# Edits to a nanobody against a C-5 cytosine-specific DNA methylase family protein

The target is a C-5 cytosine-specific DNA methylase family protein from the Bacillus cereus group; the chain shown may be one domain of it.

Target: MYGINSLSKQQIESLREYMIIFENVEGLKNLKNKESLQEILYRFEKFLYQNEFILNFDYISWGKTEKVDRYIKNENVVKEANLITIKKLLTYHLRMNRFYEGYLCDVIYIGHMSCIIRRLMKIAKDTLNNN

Starting nanobody, with both chains numbered sequentially as shown: QVQLQESGGGLVQAGGSLRLSCAASGRNASRYTMGWFRQAPGKEREFVAAINPSGTSTYDADSVKGRFAISRDNAKNTVYLQMNSLKPEDTAVYYCAAVFSLRIIRDPDDYEYWGQGTQVTVSS

Every structure and every outcome described here was computed, and nothing was measured in a laboratory.

## L102P

The first variant replaced Leu102, in the binder's CDR3, with proline, and it came out ahead of the starting design in the prediction. Leu102 had rested against the target's Ile72, Tyr103, Asp106, Val107 and Ile110, and Pro102 touched the same five residues. Both side chains are nonpolar, which probably explains why the edit was tolerated in this largely greasy spot, though not why it was an improvement. Nearby, the binder's Pro53 and Phe100 gained contact with the target's Ile110, and its Arg103 gained contact with the target's Tyr103. Ser57 lost its contacts with the target's Glu101. L102P became the best design so far.

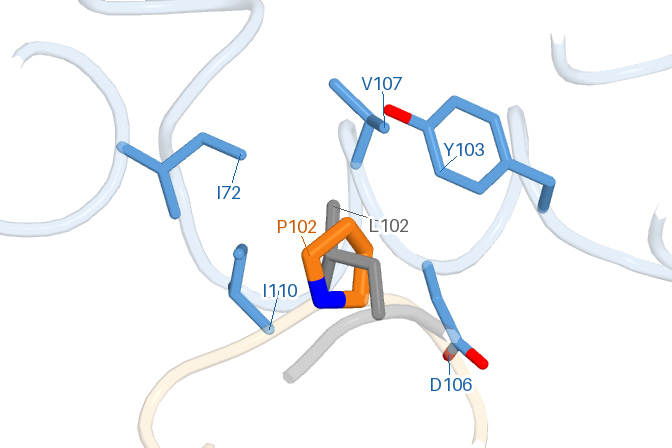
Close-up of L102P, with the old side chain in gray, the new one in orange and the target's Ile72, Tyr103, Asp106, Val107 and Ile110 in blue. Throughout, dashed lines are the polar contacts of just the one model drawn; the text follows the consensus of the predictions, so the two can differ.

## F100W

Next, Phe100 in CDR3 became tryptophan, a larger aromatic residue. This variant came out behind the best design so far in the prediction. Phe100 had sat against the target's Ile72, Lys73 and Ile110. Trp100 kept all three contacts and added a hydrogen bond to the backbone of Ile72, but the binder's Arg31, in CDR1, lost its hydrogen bond to the backbone of Ile110. The extra bulk may have cost more than the new bond returned. Phe100 stayed.

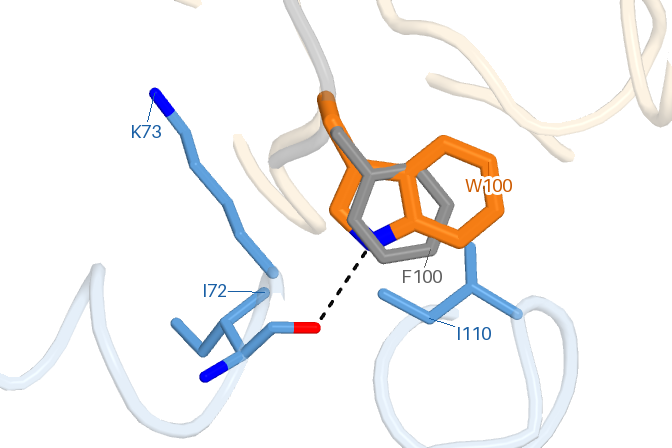
Close-up of F100W, with the target's Ile72, Lys73 and Ile110.

## R103Q

Here the binder's Arg103, also in CDR3, was changed to glutamine, which is polar but uncharged. In the prediction the variant fell behind the best design so far. Arg103 had lain against two of the target's aromatic residues, Tyr100 and Tyr103, whereas Gln103 kept only Tyr103. Arg31 again lost its hydrogen bond to the backbone of Ile110. A likely reason is that glutamine's shorter side chain covers less of the tyrosine surface. Arg103 was kept.

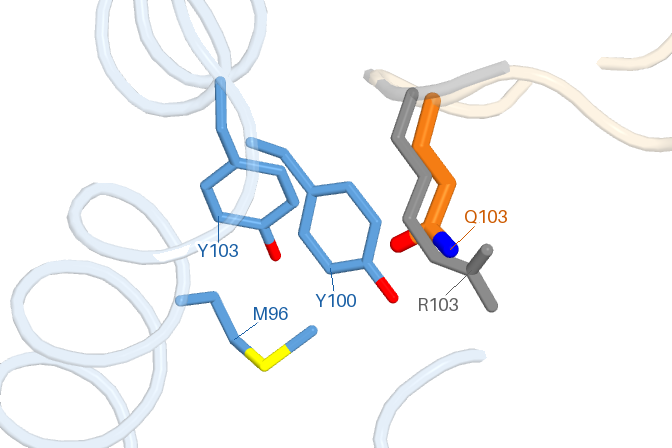
Close-up of R103Q, with the target's Met96, Tyr100 and Tyr103.

## S54G

Ser54, in CDR2, was replaced with glycine, and the variant came out far behind the best design so far in the prediction. Ser54 had made two kinds of hydrogen bond to the target's Asp106, one from its backbone and one from its side chain, while also touching Tyr109. Only the backbone bond survived in Gly54. Glycine has no side chain to offer, so the loss of the other contacts probably contributed to the drop. The design kept Ser54.

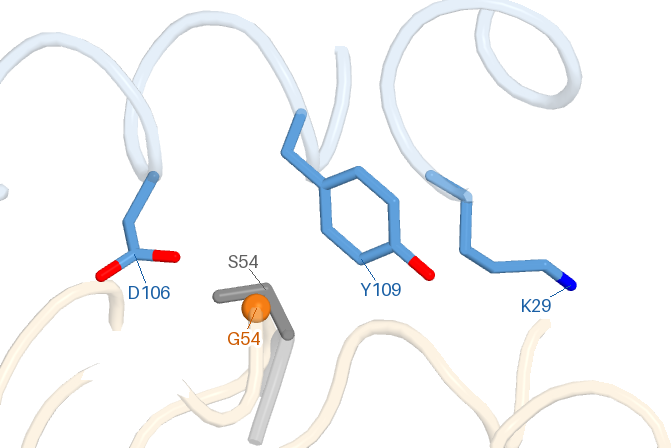
Close-up of S54G, with the target's Lys29, Asp106 and Tyr109.

## E112D

Glu112, toward the end of CDR3, was shortened to aspartate, with its negative charge preserved. This variant came out ahead of the best design so far in the prediction. Before and after the edit, the residue formed a salt bridge with the target's Lys73. The one recorded gain was elsewhere: the binder's Arg31 picked up a salt bridge with the target's Glu26. That additional charge pairing may account for some of the improvement, but the contacts at position 112 itself do not explain it. With Asp112 in place, this was the new best design so far.

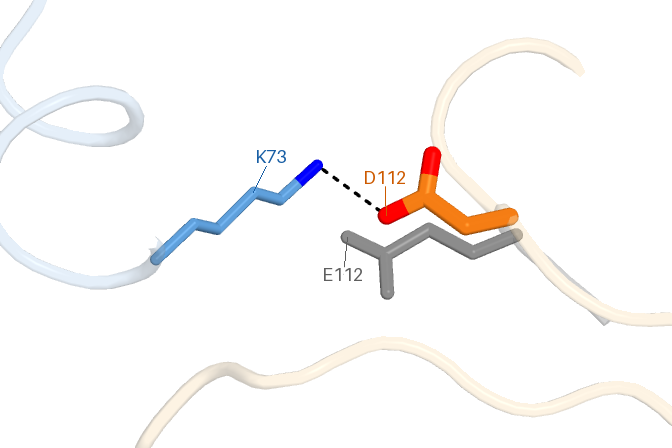
Close-up of E112D, with the target's Lys73.

## S101D

Ser101 sits in CDR3 between Phe100 and Pro102. Changing it to aspartate left the variant far behind the best design so far in the prediction, and the model could not settle on a reliable way for it to dock. Ser101 had made only light contact with the target's Ile72 and Ile110. A negative charge is poorly suited to two nonpolar isoleucines, which may be why this small edit was so costly. Ser101 was retained.

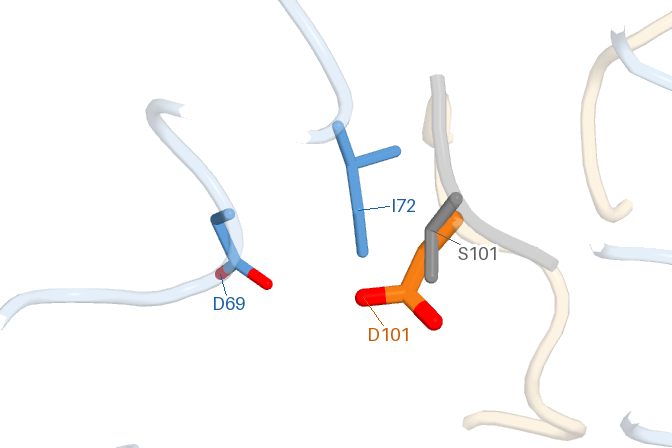
Close-up of S101D, with the target's Asp69 and Ile72.

## R31G

In CDR1, Arg31 gave way to glycine. The prediction put this variant far behind the best design so far. Arg31 had formed a salt bridge with the target's Glu26, hydrogen-bonded to the backbone of Ile110 and rested against Ile110. Gly31 kept no more than a slight touch on Ile110, as expected for a residue without a side chain.

The whole binder also shifted. Thr56 and Ser57 gained hydrogen bonds to the backbone of the target's Glu101, while Asn52 lost its packing against Asp106 and Pro53 lost Tyr109 and Ile110. The new contacts evidently did not compensate in the prediction, and Arg31 remained.

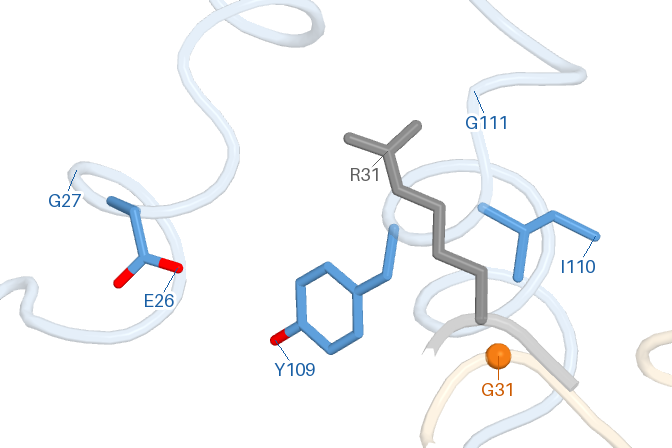
Close-up of R31G, with the target's Glu26, Gly27, Tyr109, Ile110 and Gly111.

## P102E

Position 102, now proline, was changed to glutamate. The variant came out far behind the best design so far in the prediction, without a dependable docked arrangement. Pro102 had been in contact with the target's Ile72, Tyr103, Asp106, Val107 and Ile110. Glutamate would bring a negative charge to a mostly nonpolar surface whose one charged member, Asp106, is also negative, so a mismatch of charge is the likely reason. Pro102 was kept.

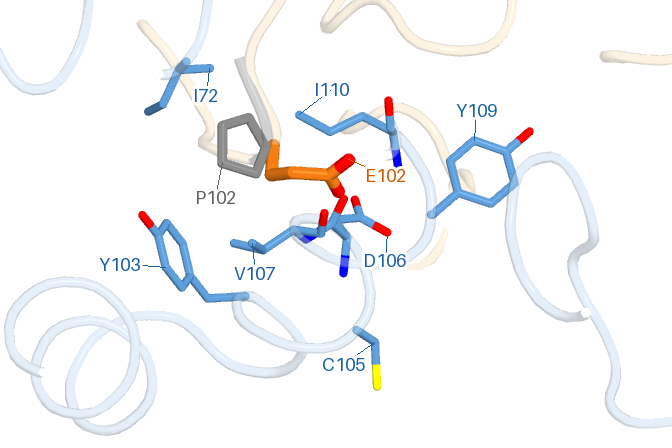
Close-up of P102E, laid onto the earlier design's pose, with the target's Ile72, Tyr103, Cys105, Asp106, Val107, Tyr109 and Ile110.

## P53K/S54E/F100I/S101V

This variant combined two CDR2 edits, P53K and S54E, with two in CDR3, F100I and S101V. Together they came out far behind the best design so far in the prediction, and no trustworthy pose emerged. The edits replaced Pro53, which had touched the target's Tyr109 and Ile110; Ser54, with its hydrogen bonds to Asp106; Phe100, set against Ile72, Lys73 and Ile110; and the lightly placed Ser101. Glu54 would put a negative charge near the target's negative Asp106, a plausible source of trouble, but the four edits cannot be separated. None was adopted.

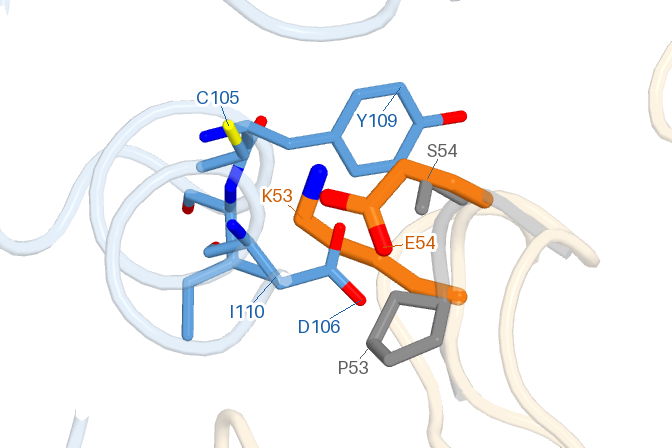
Close-up of S54E and P53K, laid onto the earlier design's pose, with the target's Cys105, Asp106, Tyr109 and Ile110.

## S54G with Asp112 in place

The Ser54 to glycine edit came up again, this time in the design carrying Asp112. Once more the variant came out far behind the best design so far in the prediction. The local change was the same as before: the backbone hydrogen bond to the target's Asp106 remained, while the side chain's hydrogen bond and its contact with Tyr109 vanished. This time the binder's Arg31 also lost its salt bridge with the target's Glu26. The repeat strengthens the inference that a side chain is needed at position 54. Ser54 stayed.

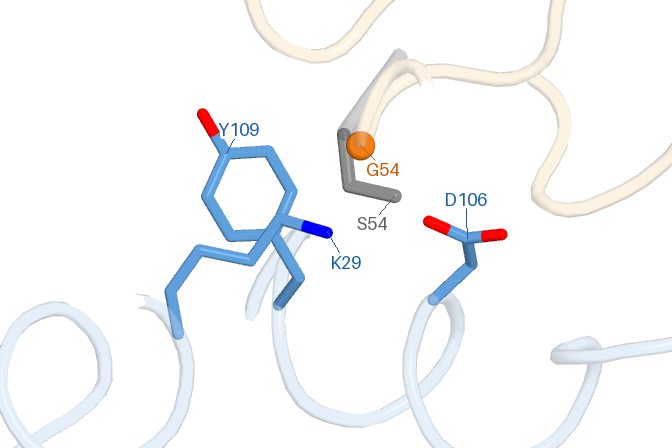
Close-up of S54G, with the target's Lys29, Asp106 and Tyr109.

## S57T

Ser57, at the far end of CDR2, became threonine, which keeps the hydroxyl and adds a methyl group. The variant came out behind the best design so far in the prediction. Ser57 had only brushed the target's Glu101, whereas Thr57 made a hydrogen bond to that residue's backbone. The contacts therefore improved on paper while the ranking fell, and they offer no explanation. Ser57 was left in place.

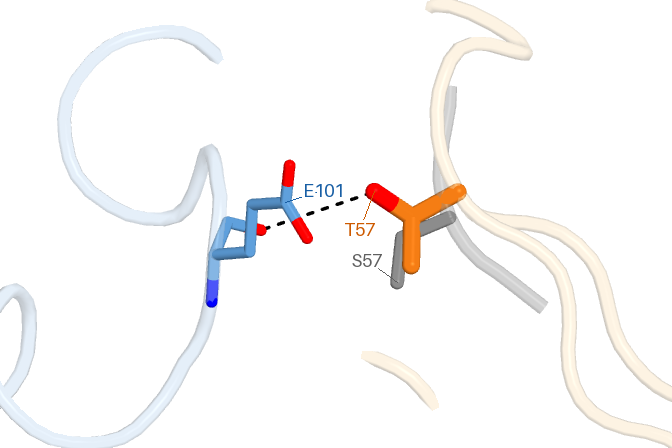
Close-up of S57T, with the target's Glu101.

## D112Q

Asp112 was exchanged for glutamine, which is polar but neutral. In the prediction this variant landed far behind the best design so far. Asp112 had paired with the target's Lys73 in a salt bridge; Gln112 still touched Lys73 but could not form one without a charge. Arg31 also lost its salt bridge with the target's Glu26 and its hydrogen bond to the backbone of Ile110. Losing the negative charge opposite Lys73 is the likeliest local cause. Asp112 was retained.

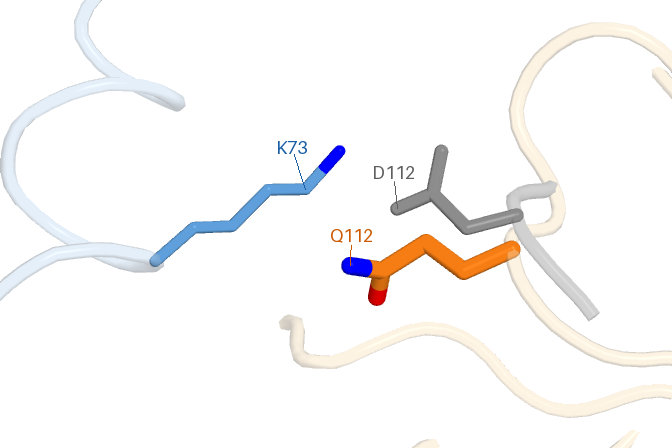
Close-up of D112Q, with the target's Lys73.

## S30A/N52L/S57G/F100I

Four edits arrived together: S30A in CDR1, N52L and S57G in CDR2, and F100I in CDR3. The variant came out far behind the best design so far in the prediction. Leu52 still lay against the target's Asp106 but lost the hydrogen bond Asn52 had made to it, as expected of a nonpolar side chain. Ile100 made much weaker contact than Phe100 with Ile72, Lys73 and Ile110, and Gly57 had no lasting contact. Ala30, like Ser30, made only light contact. Arg31's salt bridge with the target's Glu26 disappeared too. The blame cannot be divided among the four, and the design stayed unchanged.

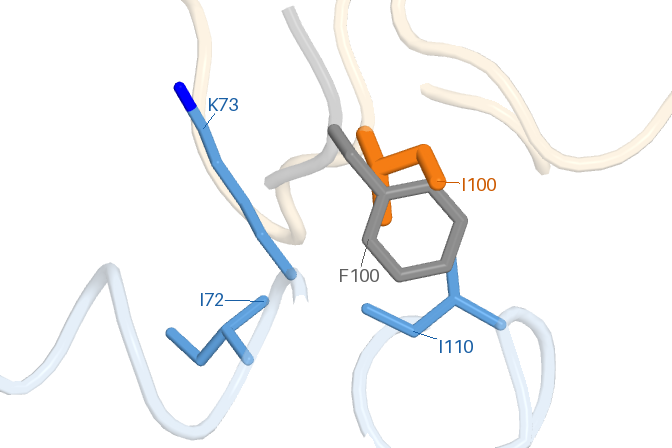
Close-up of F100I, with the target's Ile72, Lys73 and Ile110.

## F100D

Phe100 was next replaced with aspartate, and the variant came out far behind the best design so far in the prediction. Asp100 kept contact with the target's Lys73 but lost Ile72 and Ile110. A small, charged side chain is a poor substitute for a nonpolar aromatic one beside isoleucines, which probably explains much of the loss.

The pose moved as well. Asn52 and Thr56 gained hydrogen bonds to the backbone of the target's Glu101, and Ser101 gained one to Asp69. In exchange, Arg31 lost its salt bridge with Glu26, Asn52 its packing against Asp106, and Pro53 its contact with Tyr109. Phe100 remained.

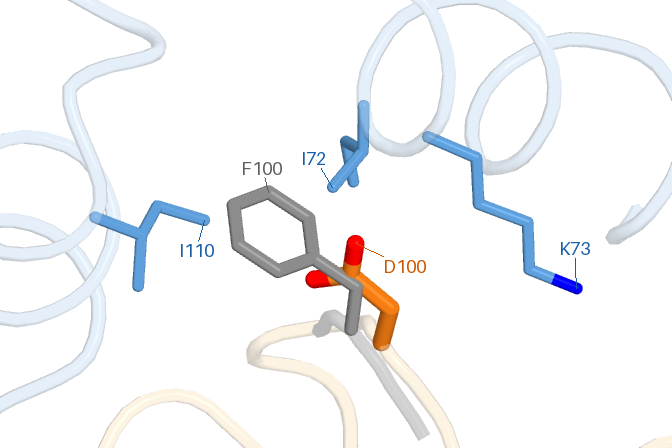
Close-up of F100D, with the target's Ile72, Lys73 and Ile110.

## R31S

Arg31 was changed to serine, a small polar residue. The variant came out behind the best design so far in the prediction, though not by the large margin seen with glycine. Ser31 still rested against the target's Ile110 but lost the salt bridge with Glu26 and the hydrogen bond to Ile110's backbone. Serine is short and uncharged, which fits those losses.

The pose shifted here too, giving Thr56 and Ser57 hydrogen bonds to the backbone of the target's Glu101. Asn74, in the framework, lost its hydrogen bond to the target's Tyr109, while Asn52 and Pro53 lost packing contacts. Arg31 was kept.

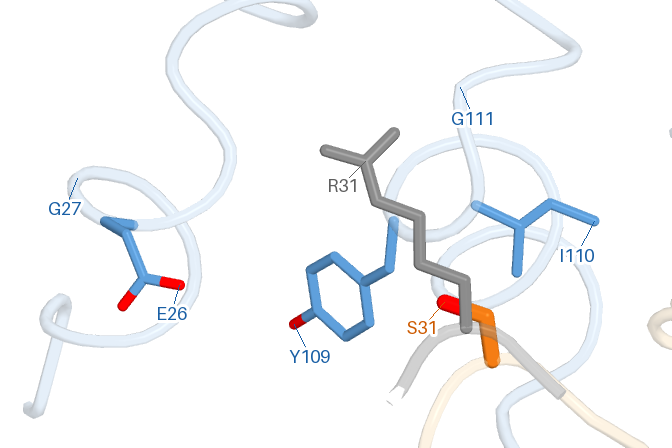
Close-up of R31S, with the target's Glu26, Gly27, Tyr109, Ile110 and Gly111.

## S57K

At position 57, serine was replaced with lysine, and the variant came out behind the best design so far in the prediction. Lys57 formed a salt bridge with the target's Glu101, which Ser57 had only grazed. Elsewhere, Arg31 lost its hydrogen bond to the backbone of Ile110. That loss may have offset the new charge pairing, but the contacts do not settle the matter. Ser57 stayed.

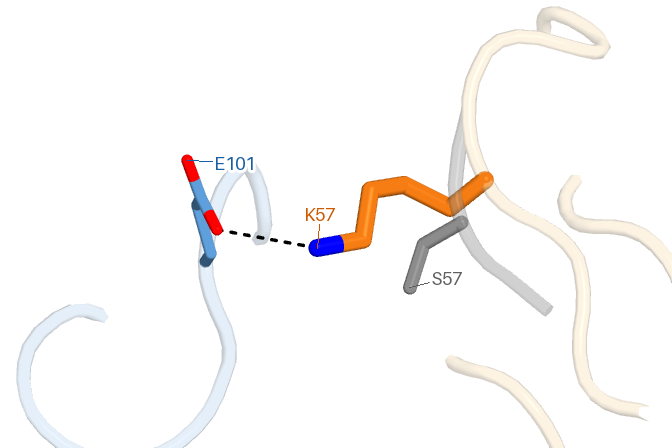
Close-up of S57K, with the target's Glu101.

## R31H/S54R/S101L/I105K

This variant joined R31H in CDR1, S54R in CDR2, and S101L and I105K in CDR3. It came out ahead of the best design so far in the prediction. His31 gave up Arg31's salt bridge and hydrogen bond, but lay against the target's Tyr109 and Ile110. Arg54 kept the backbone hydrogen bond to Asp106, formed a salt bridge with that residue, hydrogen-bonded to the backbone of Gly102 and touched Cys105, Asp106 and Tyr109. Leu101 settled against Asp69, Ile72 and Lys73, while Lys105 only skimmed Asp69.

The positive charge of Arg54 opposite Asp106 is a reasonable partial explanation, but no variant tested these edits separately. All four entered the new best design so far.

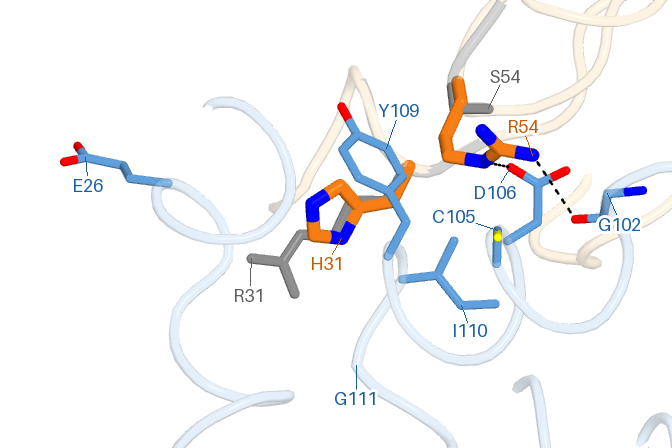
Close-up of S54R and R31H, with the target's Glu26, Gly102, Cys105, Asp106, Tyr109, Ile110 and Gly111.

## S30W/R54E/F100V/P102I

Another combination brought S30W in CDR1, R54E in CDR2, and F100V and P102I in CDR3. It came out far behind the best design so far in the prediction, and the model gave no reliable placement. R54E reversed the charge facing the target's Asp106, replacing a salt bridge with a probable repulsion. Phe100 and Pro102, both in contact with the target's nonpolar surface, were altered at the same time, as was Ser30, which had touched Tyr109 only lightly. The individual effects cannot be separated, and none of the edits was kept.

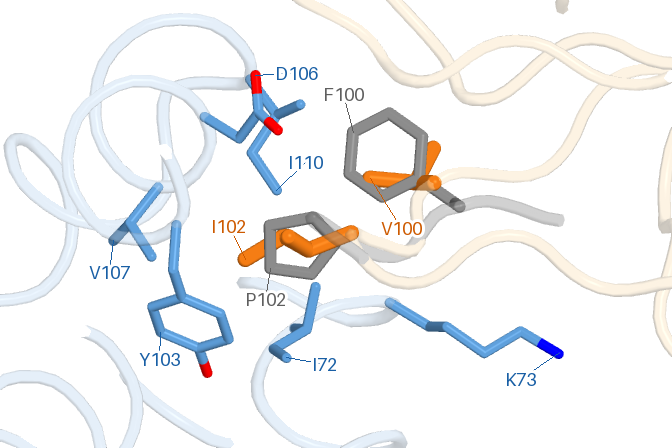
Close-up of P102I and F100V, with the target's Ile72, Lys73, Tyr103, Asp106, Val107 and Ile110.

## The final design

The best design overall was therefore the R31H/S54R/S101L/I105K variant, which also carried L102P and E112D from earlier. It came out far ahead of the starting design in the prediction, with a confidently modelled interface.

Final design: QVQLQESGGGLVQAGGSLRLSCAASGRNASHYTMGWFRQAPGKEREFVAAINPRGTSTYDADSVKGRFAISRDNAKNTVYLQMNSLKPEDTAVYYCAAVFLPRIKRDPDDYDYWGQGTQVTVSS

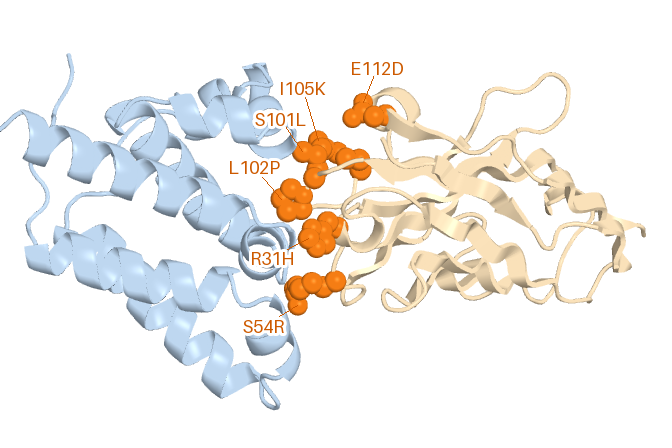
The whole final complex, with the target in pale blue, the binder in pale orange and the side chains that differ from the start as orange spheres.

## What this target wants from a binder

The predictions favor a nonpolar CDR3 surface against the target's Ile72, Val107 and Ile110. At position 100 they favor phenylalanine: tryptophan came out behind and aspartate far behind, while isoleucine and valine appeared only in losing combinations. At position 102, proline did better than leucine, and glutamate did badly. Leucine at 101 belongs to the best design, but its own share is unknown; aspartate there is best avoided.

Charge matters at the edges. Position 112 needs a negative side chain facing the target's Lys73, with aspartate predicted to be better than glutamate and neutral glutamine much worse. Position 54 faces Asp106 and needs a side chain able to bond with it. Glycine failed twice in the predictions, and arginine looks promising, though it was tested only in company. Glutamate there is a doubtful choice on charge grounds, although it too was never tested alone.

At position 31, glycine and serine both lost ground to arginine, while histidine succeeded only alongside other edits. Arginine at 103 is favored over glutamine for covering the target's tyrosines. Asn52, Pro53 and Asn74 add contacts with Asp106, Tyr109 and Ile110, but no variant isolated their value. Position 57 is a caution: threonine and lysine both gained contacts with Glu101, yet neither improved the prediction, so an added bond alone is not a dependable guide.